Client: The target is a bacterial plasmid stabilization protein: MYKIKIIPHAQKDLDQLEDRIFAKIKNEIINLSKNPRPYGAIKLSNEEGYRIKIEDYKVLYRINDKIKEIFIYRIEHRKEAYR

The starting nanobody is: QVQLVESGGGLVQAGGSLRLSCAASGLNLSNYYVAWFRRAPGKEREFVAAINWDGDITYYADSVKGRFTISRDHAKNTVSLQMNSLRPEDTAVYYCAADKVLTAARVSKEKNYAYWGQGTRVTVSA

Folding the sequences together gives this model.
Amino acid sequence: MYKIKIIPHAQKDLDQLEDRIFAKIKNEIINLSKNPRPYGAIKLSNEEGYRIKIEDYKVLYRINDKIKEIFIYRIEHRKEAYR
Amino acid sequence: QVQLVESGGGLVQAGGSLRLSCAASGLNLSNYYVAWFRRAPGKEREFVAAINWDGDITYYADSVKGRFTISRDHAKNTVSLQMNSLRPEDTAVYYCAADKVLTAARVSKEKNYAYWGQGTRVTVSA
Repeated sequence: MYKIKIIPHAQKDLDQLEDRIFAKIKNEIINLSKNPRPYGAIKLSNEEGYRIKIEDYKVLYRINDKIKEIFIYRIEHRKEAYR
Repeated sequence: QVQLVESGGGLVQAGGSLRLSCAASGLNLSNYYVAWFRRAPGKEREFVAAINWDGDITYYADSVKGRFTISRDHAKNTVSLQMNSLRPEDTAVYYCAADKVLTAARVSKEKNYAYWGQGTRVTVSA
């Protein structure tokens, strides 16, 4: 089982979410600790990392298999990505 | 089966100190935010302090800042609350709580914690 770390920028992203979508994203983040590469996870082409989609949000994360850690570094809304 | 058990409560005179401990079985607290909440007689349960997974970020209610220190011991799988300069208004049952995914904005809200201990009573006499 992987340890989940949420860096400060991603904590700010999560703090801005309504409770309903926060709960859904939280559940998917917990699932990553059990399976860091689930079906639907997409390896990013222009940066190191992966993304999963939950509703209109993307969760961006990196995997370190050596120490079994996942770093959540960004949560983005599609229309709010420029803000 | 997951269990959180608080210890270290008791009776202490105002100005004194106590150290509370939260021990876990069935889960590794290194993967959890851990918080202390308290309920004074006749009052709602309120946030006291919290610590993130690594122990490098701590959070405190304004009423306890500078007097209470939260810390964790990964080897013992425990989280502690050092309570100094105690006042009669600190009298309460203190509860340990844990949850895997939280944020600064959500750490102080009891509804966001999945696991809870039974509480340990602290009485501060004048």

Where do they meet?

Consultant: The site spans the target's first residues, Met1 to Ile6, and a mostly helical stretch from Gln11 to Ser33. The binder's CDR1 and CDR2 loops face the former, and CDR3 the latter. Numbering is sequential along each chain, not by antibody convention. Every structure and outcome here is computed rather than measured.

Client: Rank the binder mutation Arg106Phe against the start: which binds more strongly?

Consultant: The start is predicted to, and remains the working design. In CDR3, Arg106 forms a salt bridge with target Asp19, hydrogen-bonds to the Leu14 and Leu17 backbones, and rests against Phe22. Phenylalanine cannot make those polar bonds, and the variant has no reliable pose.

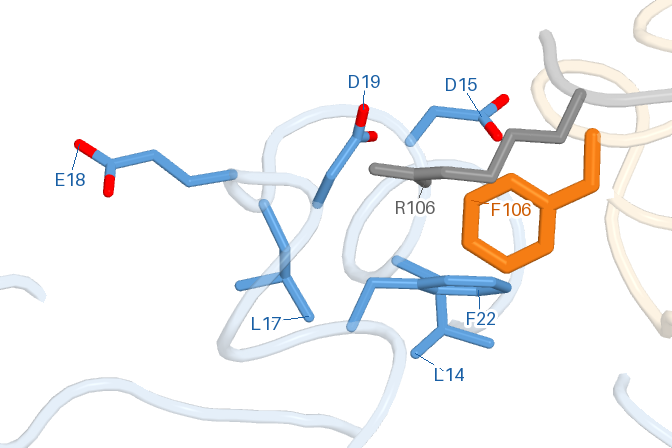
Arg106Phe laid onto the earlier pose near target Asp19 and Phe22, with the old side chain gray, the new one orange and target residues blue. Each close-up shows one of several predicted models, with close polar atoms joined by dashes; the text follows the consensus of the predictions, so the two can differ.

Client: How does Ala104Arg affect the bound state?

Consultant: Its predicted stability is about the same, so alanine stays. Either side chain at this CDR3 position only grazes target Gln11 and Asp15, and the added charge finds no salt bridge.

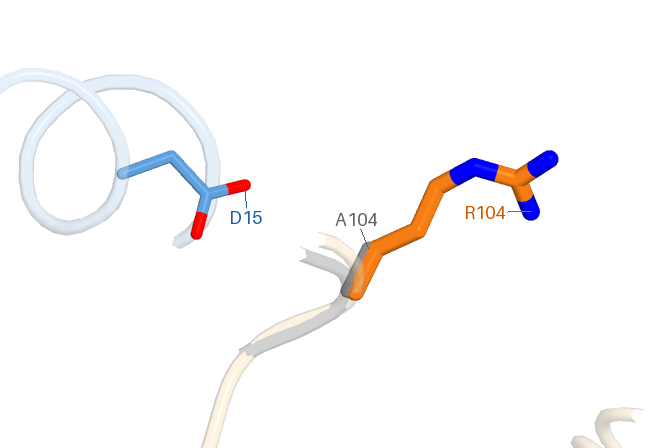
Ala104Arg beside target Asp15.

Client: Is Trp53Ser good or bad news for binding?

Consultant: Good news, by prediction, and it enters the working design. In CDR2, Trp53 lies against target Lys5 and Ile6, whereas serine merely brushes Lys3. Losing contact does not explain a gain; perhaps the bulky ring hinders seating elsewhere.

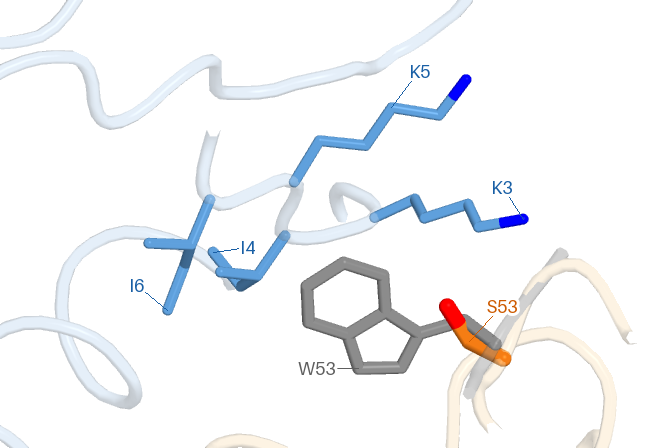
Trp53Ser near target Lys3, Lys5 and Ile6.

Client: Should Val101Ile with Arg106His be considered a gain-of-binding variant?

Consultant: No, it loses predicted binding. In the working design, CDR3's Val101 sits against target Lys26 and Ile29, while Arg106 now pairs with both Asp15 and Asp19. The variant cannot be placed confidently, and this pair alone cannot apportion the blame.

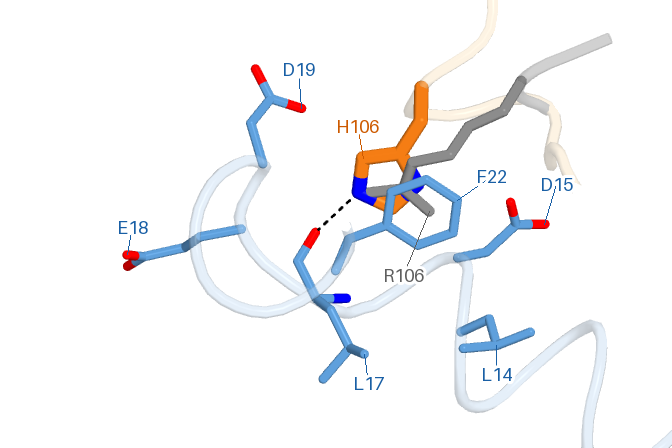
Arg106His near target Asp15, Asp19 and Phe22.

Client: Would Ser53Thr with Arg106Lys tighten or loosen the grip?

Consultant: Loosen it, as modelled. Threonine, like serine, hardly reaches target Lys3. Lysine keeps the bonds to target Asp19 and Leu17, but loses the Asp15 salt bridge and Leu14 hydrogen bond. Binder Ser30 also loses its backbone bond to target Lys3. Lysine's single amine may span fewer partners than arginine's branched tip, though neither mutation is isolated.

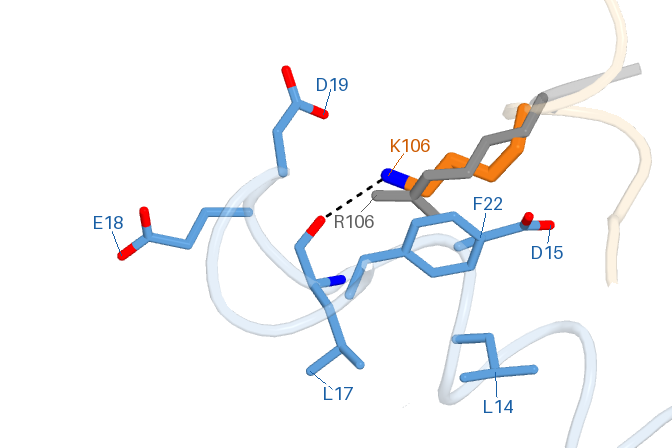
Arg106Lys near target Leu14, Asp15, Leu17 and Asp19.

Client: Which binds more strongly, Val101Glu with Arg106Trp or the working design?

Consultant: The working design, by prediction. The variant adopts another pose, with Glu101 pairing with target Lys3 and Trp106 against Leu14 and Phe22. The valine's nonpolar contacts and the arginine's salt bridges are gone, and either loss could matter.

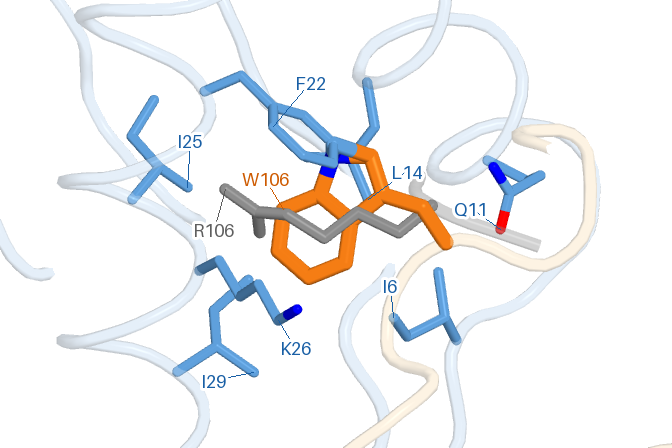
Arg106Trp near target Leu14 and Phe22, with the old binder laid onto the new pose.

Client: What does Asn31Phe do to the bound state?

Consultant: It is essentially unaltered in the model, so Asn31 stays. The ring extends this CDR1 position's contact from target Lys3 to Met1 and Tyr2, but binder Ser30 loses its backbone bond to Lys3. The two effects may cancel.

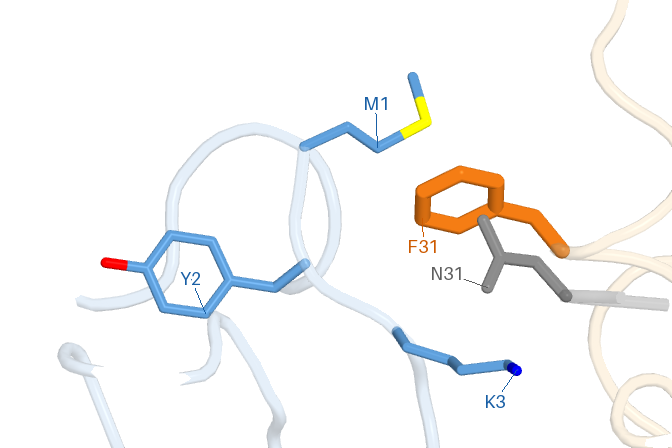
Asn31Phe beside target Met1, Tyr2 and Lys3.

Client: Is Ser53Asp good or bad news?

Consultant: Bad news for predicted binding. Aspartate only skims target Lys3 and Ile4, forming no salt bridge. An unpaired charge near an interface can be costly to strip of water, which may explain the preference for serine.

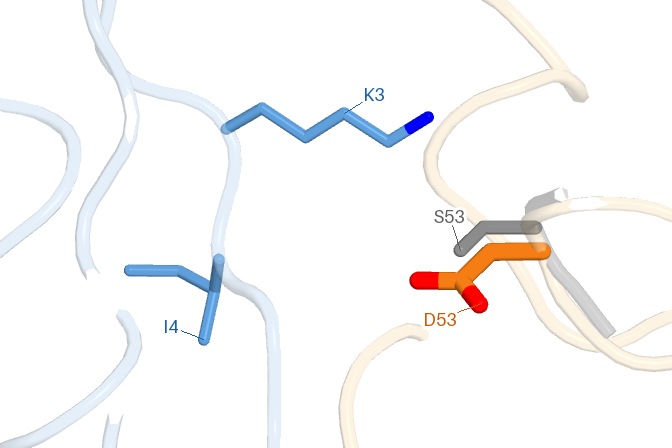
Ser53Asp beside target Lys3 and Ile4.

Client: Does Arg106His alone gain binding?

Consultant: No, it is predicted to lose binding. Histidine keeps contact with target Phe22 and the Leu17 backbone, but forms neither salt bridge. New backbone bonds from binder Ala104 and Ala105 to target Asp15 apparently do not compensate for the shorter, mostly neutral side chain.

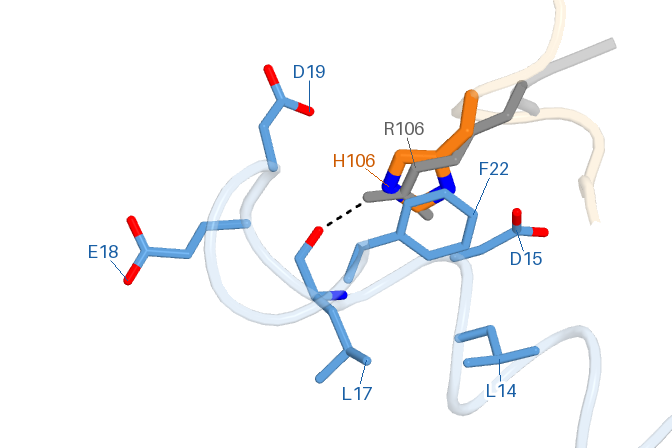
Arg106His near target Asp15, Leu17, Asp19 and Phe22.

Client: Would Lys111Val tighten or loosen the hold?

Consultant: It is expected to loosen it. Lys111 in CDR3 forms a salt bridge with target Asp19, whereas valine, short and uncharged, makes no lasting contact.

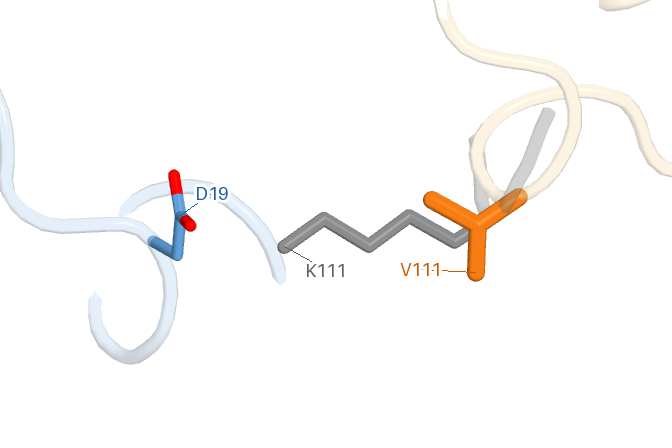
Lys111Val near target Asp19.

Client: How does Thr103Tyr rank against the working design?

Consultant: The working design binds more strongly in the model. Thr103 in CDR3 nestles against target Leu14 and hydrogen-bonds to Asp15. With tyrosine the pose changes and the ring meets Ile4 instead, suggesting that it is too large for the threonine's niche.

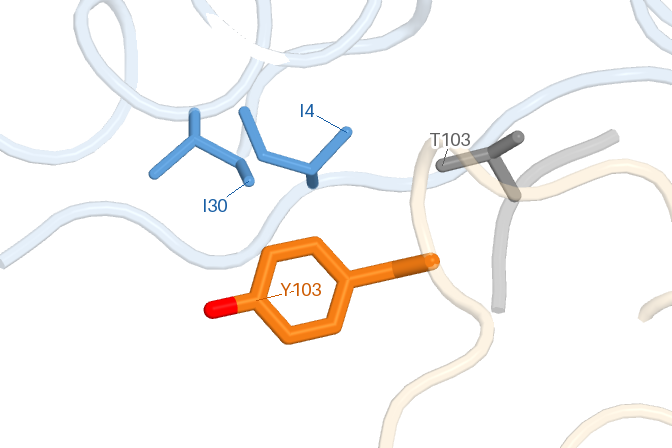
Thr103Tyr near target Ile4 and Ile30, with the old binder laid onto the new pose.

Client: How would you characterise the impact of Asp54Tyr with Lys100Arg?

Consultant: The modelled complex is about as stable, so neither is kept. In CDR2, Tyr54 trades a salt bridge with target Lys3 for packing on Lys3 and Lys5 and a hydrogen bond to Glu69. In CDR3, Arg100 retains lysine's bond to target Ser33 and adds Met1, Ile4, Ile30 and the Tyr2 backbone. Those gains may just offset the lost charge pair.

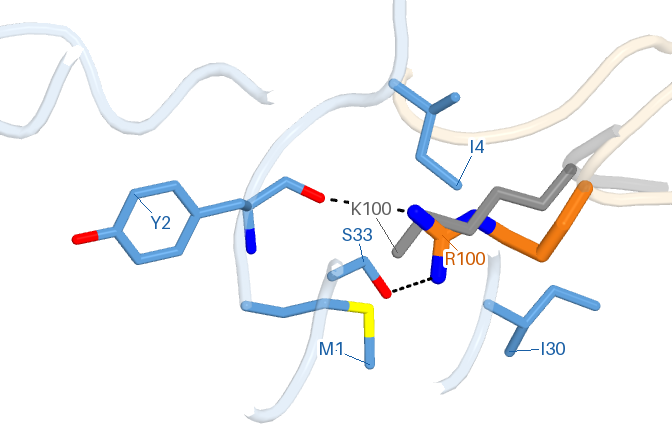
Lys100Arg among target Met1, Tyr2, Ile4, Ile30 and Ser33.

Client: Is Lys100Leu with Arg106Phe good or bad news?

Consultant: Good news for predicted binding, and both join the working design. Leu100 exchanges the bond to target Ser33 for nonpolar contact with Met1 and Ile30. Phe106 gives up arginine's polar bonds and lies against Asp15, Asp19 and Phe22. Binder Leu102 now meets target Phe22, and the Ala104 and Ala105 backbones bond to target Asp15. Arg106Phe alone fares worse in the starting design, so context seems to matter, but neither mutation can take sole credit.

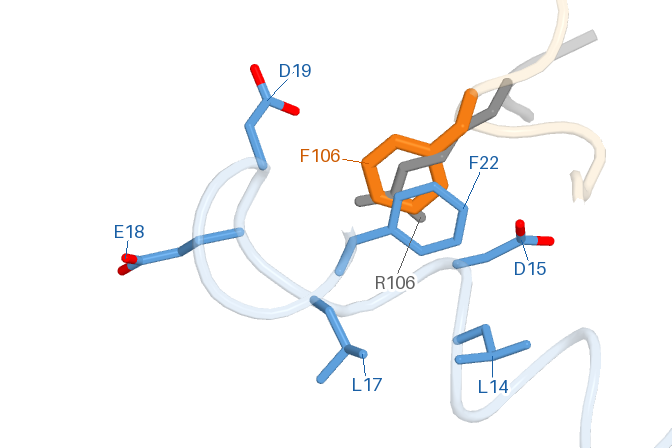
Arg106Phe near target Asp15, Asp19 and Phe22.

Client: On this background, is Asn31Phe a gain-of-binding variant?

Consultant: Yes, it gains predicted binding and is kept. Asn31 now scarcely reaches target Lys3, while the ring covers Met1, Tyr2 and Lys3, although binder Leu100 leaves Met1. The binder's Ser30 bond is already absent here, so the ring may no longer carry that cost.

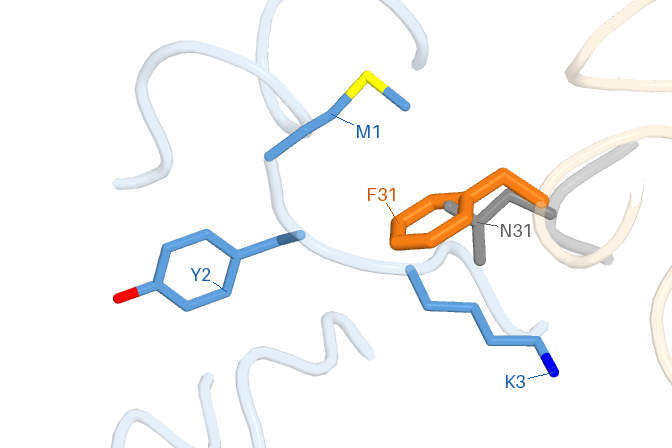
Asn31Phe beside target Met1, Tyr2 and Lys3.

Client: Would Ile57Leu with Asn112Phe tighten or loosen the grip?

Consultant: Tighten it, by prediction, and both are kept. Position 57 in CDR2 only grazes target Gln11 either way. In CDR3, Phe112 preserves the backbone bond to target Lys26 and adds packing against Asp19, Phe22, Ala23 and Lys26. That suggests a useful nonpolar patch, although the mutations are not tested separately.

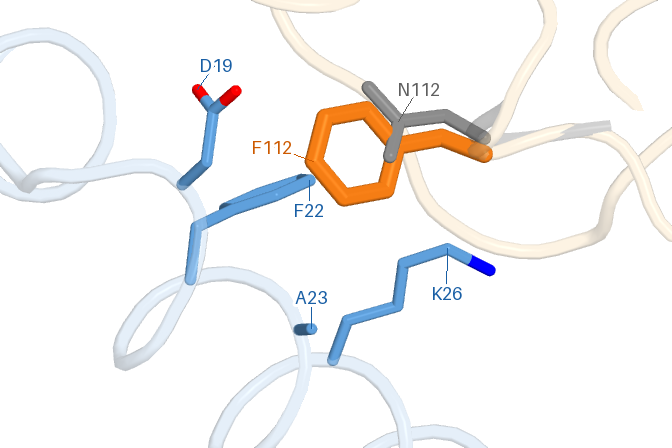
Asn112Phe beside target Asp19, Phe22, Ala23 and Lys26.

Client: Rank Phe106Glu against the working design.

Consultant: The working design is predicted to bind far more strongly. Phe106 rests on target Asp15, Leu17, Asp19 and Phe22, while the variant has no dependable pose. Glutamate removes the ring and probably repels both aspartates.

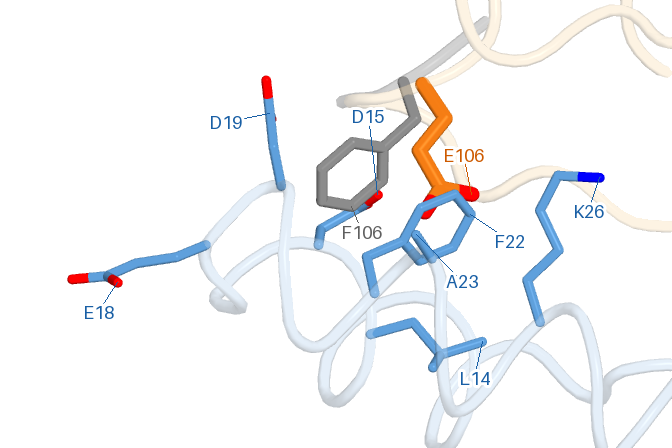
Phe106Glu laid onto the earlier pose near target Asp15, Asp19 and Phe22.

Client: Which design is best overall?

Consultant: The one carrying Asn31Phe, Trp53Ser, Ile57Leu, Lys100Leu, Arg106Phe and Asn112Phe. It ranks far above the start, with a confidently predicted interface: QVQLVESGGGLVQAGGSLRLSCAASGLNLSFYYVAWFRRAPGKEREFVAAINSDGDLTYYADSVKGRFTISRDHAKNTVSLQMNSLRPEDTAVYYCAADLVLTAAFVSKEKFYAYWGQGTRVTVSA

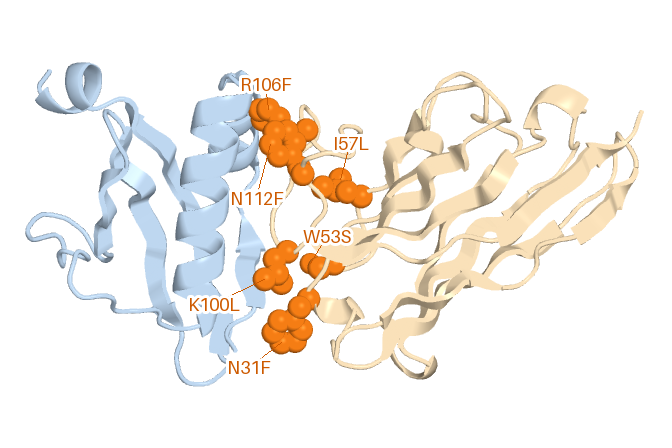
The final complex, with the target pale blue, the binder pale orange and side chains that differ from the start as orange spheres.

Client: What does this target want from a binder?

Consultant: The predictions favor a largely nonpolar CDR3 over the helices: Leu100 and Val101 against target Ile30, and Leu102, Phe106 and Phe112 around target Phe22. In CDR1, Phe31 covers the target's first residues. Polar anchors complete the interface. Binder Thr103 and the next two backbone units hydrogen-bond to target Asp15, and binder Lys109 and Lys111 pair with target Asp19. Binder Asp99 pairs with target Lys26, and binder Asp54 with target Lys3 and Lys5.

They also favor a small, neutral side chain at binder position 53, and argue against tyrosine at 103, losing the positive charge at 111, and histidine or especially glutamate at 106. The phenylalanines at 31 and 106 are favored only alongside other changes, so each needs judging in its full context.